An acidic surface poses a particular problem for a binder: its carboxylates are well solvated, and covering them costs energy unless they receive new polar partners. The target here, a DNA mimic protein DMP19 C-terminal domain-containing protein from Oceanospirillales, presented such a site, with a few hydrophobic side chains among many aspartates and glutamates. All structures and binding outcomes below were predicted by computer modelling of the interface, and none was measured.

Target sequence: MNMEIQAALDVADETDSFLQITDVIYDKESEMGYDSLTEAEKTVYCIDQLLSEMENGGFVQFIHHEAGARAEETLESLERIKAKETSILLDRLLDMFEDRQVPTDEDERVDLFDQIESEHADEIAELDDRFYDSGENLVELTLLFVQKNLKDFR

Starting minibinder, 94 residues: RTVTVNSIEEALALADLNNKKVKTKISKPKFELKEEDGKKVLVQTSIIKDKDGKEVEVIVKLAYDFPDDDEKEKAKLERRASYYALKAARVALA

Predicted structure:
């Protein structure tokens, strides 16, 4: 059990609590690598990466940047925190890829998604709009997930 | 027009008020480490467009006391500044 994570959950401000938790996880990732994170820690990591990309550039930016290499894992993370509305959006985006295979190589991923975007531009724009119009609070859902799974944060 | 946040306490107050997702096409942030009145300050500057399409400059200033070459602590502070800039942008758009 990570005592810093436990202390962060006691912080009254929801945003400050979330940022303190992600600080701990990013420190661990920076020192030991992504694969050293537990499934619960990866869940929080992936949700924060998705939030950051969506807040700045929508699903196109999410796919193009490093977070996109973990797109399927990000969908699983959304399901773990019970983000039903957002998971539906990402699930539909992933269905646009042949066999749901999102390339891990950045250049290949960008080239492939540019082709997908040329064929599905209106639908992708609608997914972005639905994300922004949704009242689903990913920060709140993540905090509830951390609280329920505290033993898995090391 | 410029919106400035000058402390962690002010930033947290903004974060409490604007937790709902809003379309904010905020620009890629510019970060600068400065000294103001003997205090080390990270200054994050970004641009948004208000409902009339006019540019609004969002400035977040957060004091720090770690060495300027501590890339880990700098990254943490930059991430906080970015979250607080988004919250300030949402208030400016309200």

Each variant was made from the running best, initially this starting design. All mutations were in the binder.

## Variant 1

K72Y+K76M+Y83I+L86R altered the binder's second helix. K72 and K76 had formed salt bridges with target E31 and D27, respectively. Y83 had rested on target F18 and L19 and hydrogen-bonded to D48, while L86 had lain against target E55. Predicted affinity fell sharply. No reliable binding pose emerged, plausibly because several partners for the target's acids disappeared together.

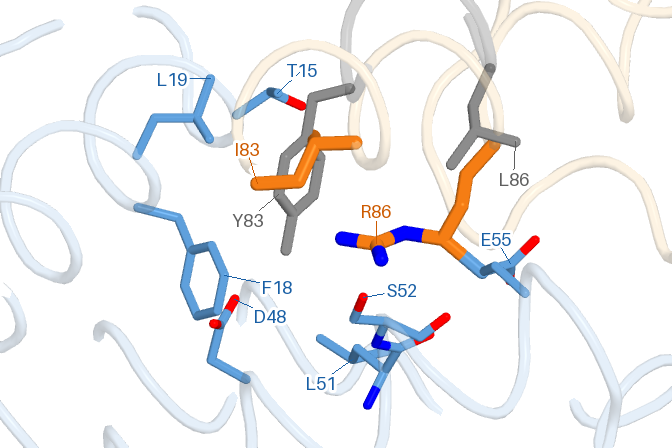
Y83I and L86R near target F18, L19, D48 and E55, with old side chains gray, new ones orange and target residues blue. These views use one predicted model apiece and draw its polar contacts as dashes; some don't hold up in repeat predictions, and the text doesn't count them.

## Variant 2

Y84N replaced a second-helix tyrosine that had packed against target L19. This single mutation was predicted to diminish binding greatly. The binder could no longer be placed with confidence, suggesting that a small, polar asparagine could not cover the leucine as the aromatic ring had.

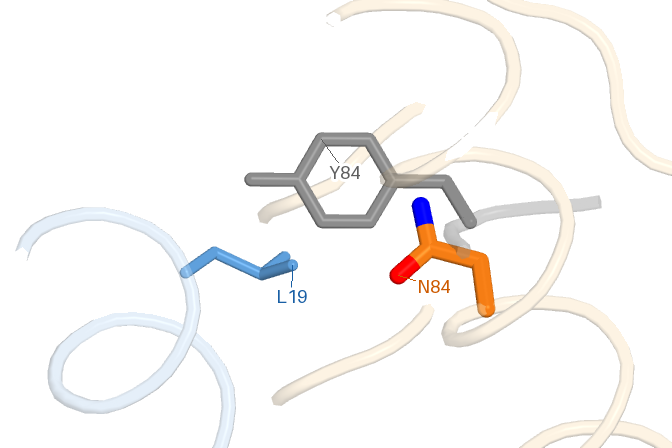
Y84N beside target L19.

## Variant 3

In T2I+L12K+N19G+Y83R, binder T2 and N19 had lacked steady contacts, L12 had touched target D16, and Y83 had engaged target F18, L19 and D48. The variant ranked about level with the running best and was not kept. K12 added a salt bridge to target D16. R83 retained contact with target L19, bridged D48 and E55, and hydrogen-bonded to S52. Desolvation and lost aromatic packing may have offset the new charge pairs.

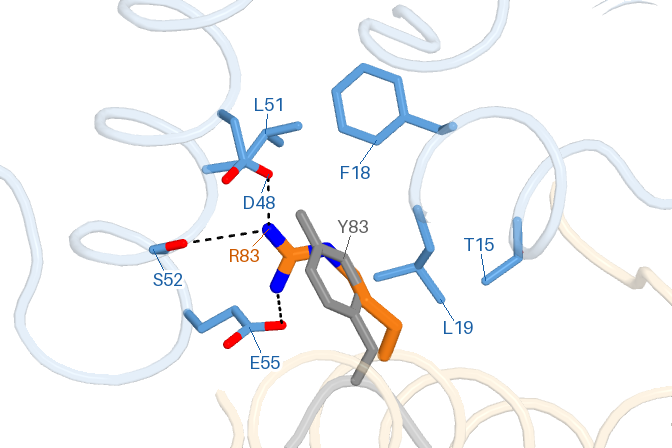
Y83R among target F18, L19, D48, S52 and E55.

## Variant 4

L12K+Y83R changed only the leucine against target D16 and the tyrosine against target F18, L19 and D48. Predicted affinity was essentially unchanged, and the starting design stayed. The new contacts matched those of variant 3, implying that T2I and N19G together had made little difference.

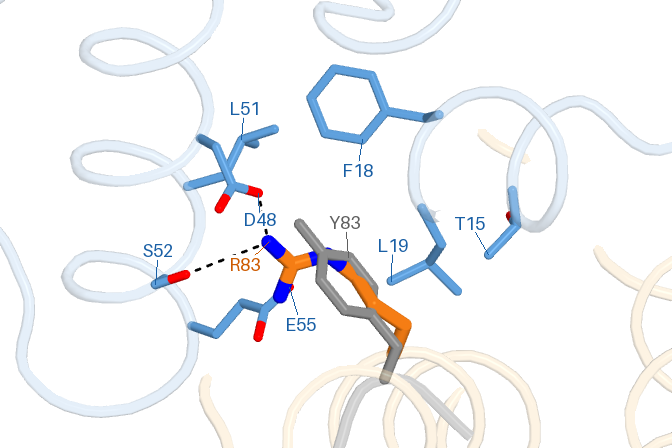
Y83R with target L19, D48, S52 and E55.

## Variant 5

T24I+Y83R paired the same tyrosine replacement with mutation of a loop threonine that had grazed target E55. The pair was predicted to boost binding greatly and became the running best. R83 again bridged target D48 and E55, while I24 only brushed target Y132. Elsewhere, binder D16 gained hydrogen bonds to target T15, including its backbone, and binder N18 gained one to target E14. Isoleucine may have repositioned the loop, although neither mutation was tested alone.

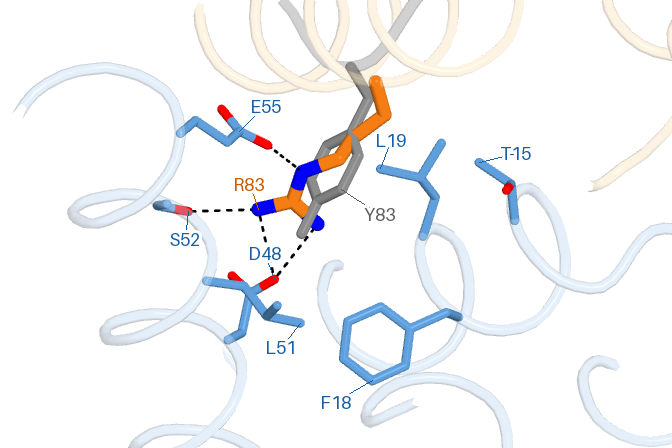
Y83R surrounded by target T15, L19, D48, S52 and E55.

## Variant 6

N18E+I24N changed the asparagine bonded to target E14 and the isoleucine near target Y132. The variant ranked far lower, with no dependable pose. Glutamate probably faced repulsion from target E14, but losing the hydrophobic side chain at binder position 24 could also have mattered.

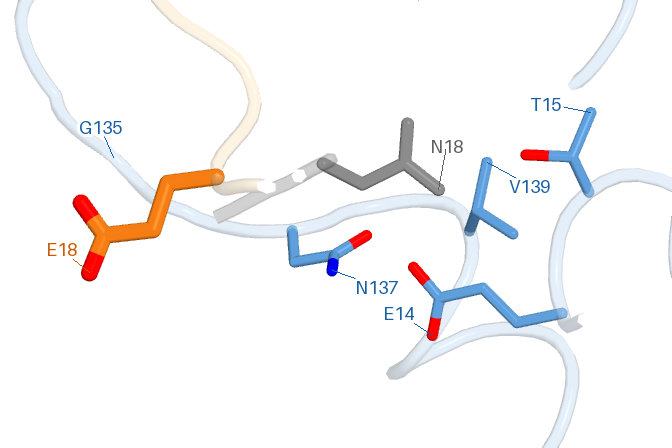
N18E near target E14, T15, N137 and V139.

## Variant 7

D16K+K76R+R83Y+K87R replaced four charged residues. Binder D16 had hydrogen-bonded to target T15 close to the acidic D13 and E14. The others had formed salt bridges: K76 with target D27, R83 with target D48 and E55, and K87 with target D13. Predicted affinity fell. In a shifted pose, K16 paired with target D13, R76 with target E4 and D27, and R87 with target E55, while Y83 rested on target T15 and L19. These contacts apparently did not compensate for losing the R83 bridges and the hydrogen bonds of binder D16 and N18.

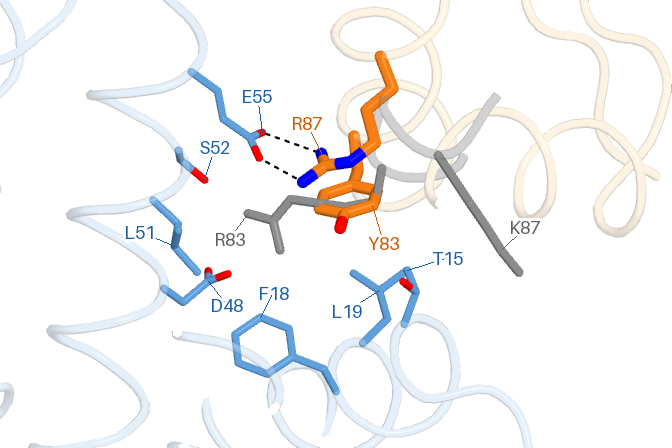
R83Y and K87R with target T15, L19, D48 and E55.

## Variant 8

Before D16A+K20L+I26V+R80A, binder D16 had bonded to target T15, K20 had lacked a steady partner, and I26 had shared a backbone hydrogen bond with target E55. R80 had lain on target L19 and bridged D23. The combination was expected to hurt binding severely. No confident complex formed in the model, perhaps because the two alanines removed polar anchors from both loop and helix.

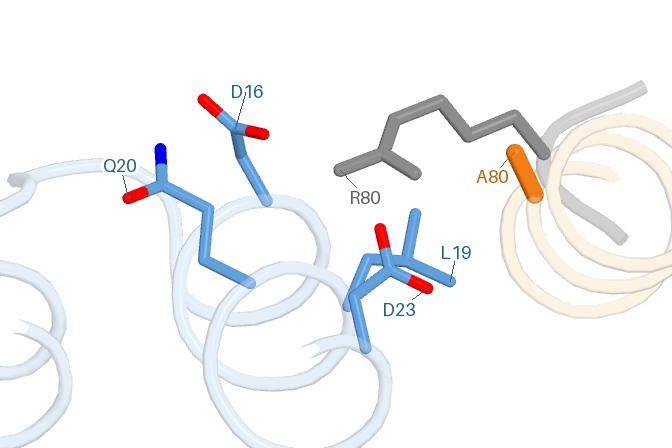
R80A near target D16, L19, Q20 and D23.

## Variant 9

D16K+R79K replaced the aspartate bonded to target T15 and an arginine that had touched target L19 and Y26, hydrogen-bonded to T22, and bridged D23 and D48. Predicted affinity fell steeply. K16 found no steady partner, and K79 kept target L19, T22 and D48 but lost D23 and Y26. Lysine's single amine probably could not span both acids as guanidinium had, though the loop's lost hydrogen bonds offered another explanation.

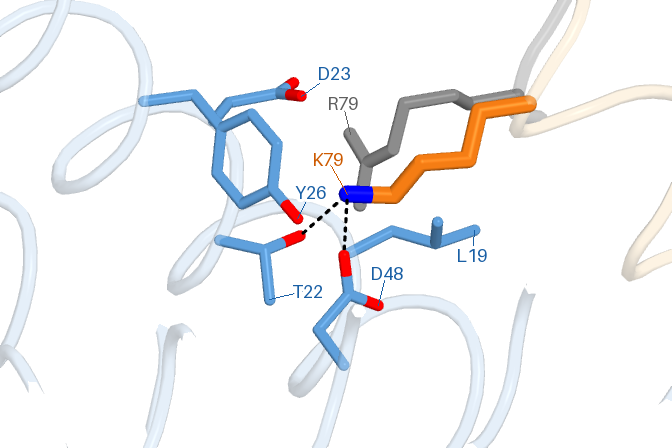
R79K among target L19, T22, D23, Y26 and D48.

## Variant 10

In N19A+I26E+V60I+L86V, binder N19 had packed against target N137, I26 had bonded to the backbone of target E55, L86 had grazed that glutamate, and V60 had made no lasting contact. The variant ranked lower. A19 lost its contact, E26 and V86 only skimmed target E55, and binder D16 lost its bonds to target T15. Adding an acid near target E55 may have displaced the loop.

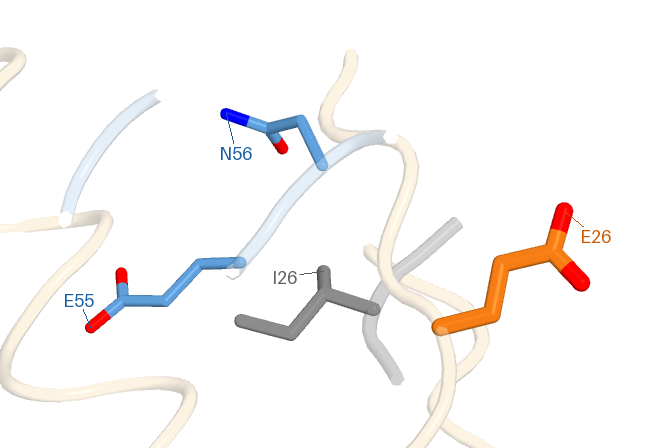
I26E beside target E55 and N56.

## Variant 11

N18S+K23R+I26E+L86K altered the N18 hydrogen bond to target E14, the K23 salt bridge to target D129, and the same two neighbors of target E55. It was predicted to diminish binding greatly. R23 bridged target D128 and D129 and touched Y132, and K86 lay against target E55. However, S18 and E26 made only glancing contacts, and binder D16 again lost its bonds to target T15. The loop's hydrogen bonds seemed to outweigh an extra salt bridge.

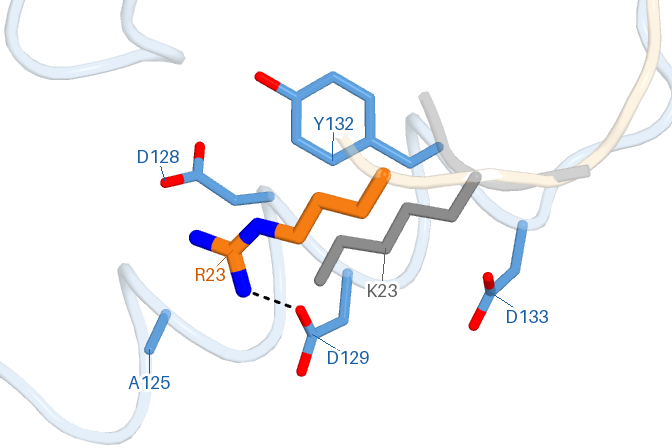
K23R near target D128, D129 and Y132.

## Variant 12

A15P changed a loop alanine with no steady target contact. Predicted affinity rose sharply, and the mutation was carried forward. P15 also lacked a steady contact, but its neighbors adjusted: binder D16 packed against target E14, N18 gained a hydrogen bond to target T15, and N19 moved from target N137 to G135. Proline restricts backbone rotation and probably favored a loop shape suited to this surface.

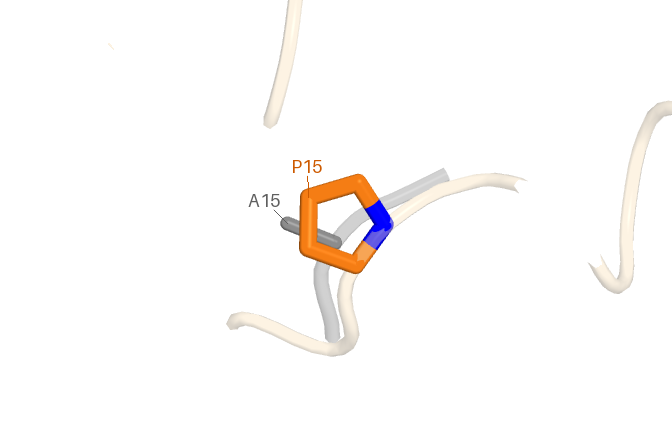
A15P, with no target residue close enough to be drawn.

## Variant 13

Of the residues changed by N19S+I26D+S27A+A63S, only N19 had made a steady contact in the running best, against target G135. The variant ranked higher, and all four mutations were retained. S19 added a hydrogen bond to the backbone of target G135, A27 brushed target N56 and Q61, and D26 and S63 had no steady partners. The serine bond was a plausible contributor but was not isolated. An acid at position 26 was tolerated here, perhaps because that position no longer engaged target E55.

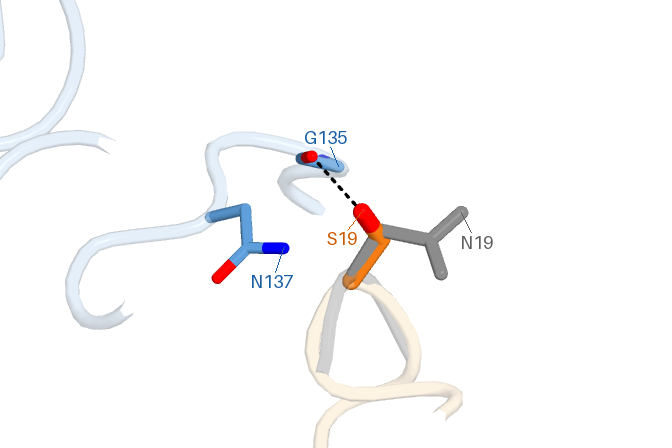
N19S beside target G135 and N137.

## Variant 14

Before N18Y+V22E+I24M+K76G, binder N18 had bonded to target E14 and T15 and touched V139, and V22 had grazed target E55 and Y132. I24 had shared a backbone bond with target E55, and K76 had contacted target D23 and bridged D27. These mutations were expected to hurt binding badly. Y18 merely packed against target E14, M24 lost the backbone bond, and E22 and G76 had no steady contacts. Binder S19 also left target G135. Loop disruption probably contributed, and glycine may have loosened the helix besides removing a salt bridge.

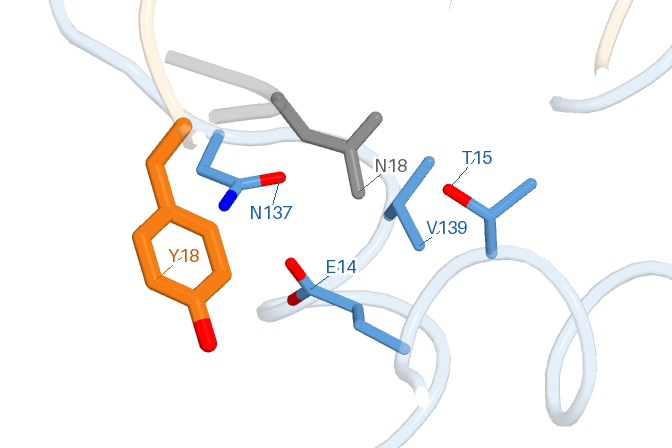
N18Y near target E14, T15, N137 and V139.

## Variant 15

D16V+S19N+K21V+R79D replaced four hydrogen-bonding residues. Binder D16 had engaged target E14 and T15, and S19 target G135. K21 had lain across target F131 and Y132, bonding to the backbone of S134 and E136, while R79 had engaged target T22, D23 and Y26. The variant ranked far lower and yielded no trustworthy pose. Likely causes included valine side chains that cannot hydrogen-bond and an aspartate facing target D23.

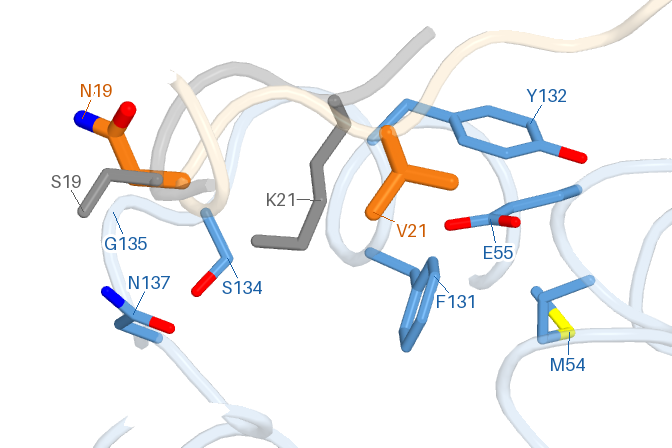
K21V and S19N near target F131, Y132, S134 and G135.

## What the predictions favored

The best design overall was variant 13, which ranked far higher than the start and had a confidently predicted interface. It carried A15P+N19S+T24I+I26D+S27A+A63S+Y83R.

Final sequence: RTVTVNSIEEALALPDLNSKKVKIKDAKPKFELKEEDGKKVLVQTSIIKDKDGKEVEVIVKLSYDFPDDDEKEKAKLERRASRYALKAARVALA

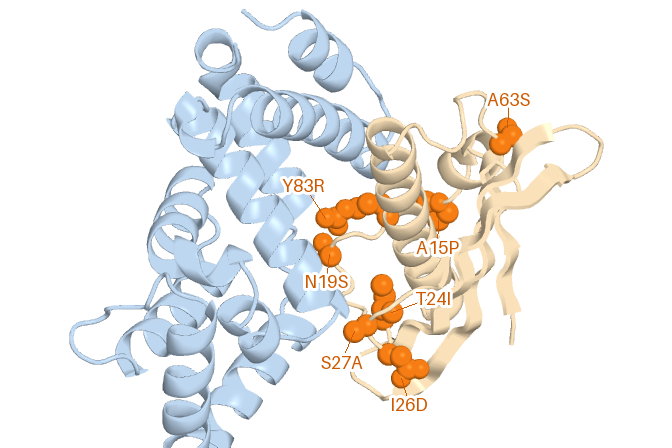
The final complex, with the target pale blue, the binder pale orange and side chains that differ from the start as orange spheres.

The predictions favored a basic helix along the target's acids. Binder K72 and K76 met target E31 and D27, R79 and R80 met target D23, R83 met target D48 and E55, K87 met target D13, and R90 met target E55. Among these charges, aromatic Y84 covered target L19.

They also favored a loop with proline at position 15 and compact hydrogen-bonding side chains: D16 and N18 for target E14 and T15, and S19 for target G135. Binder K21 supplied a long chain over target F131 and Y132, and I24 a backbone bond to target E55.

The clearest change to avoid was asparagine in place of Y84. Combined mutations further argued against stripping basic residues from the helix or replacing binder D16 or N18. Even on this acidic target, added positive charge was not favored when the loop's hydrogen bonds were lost.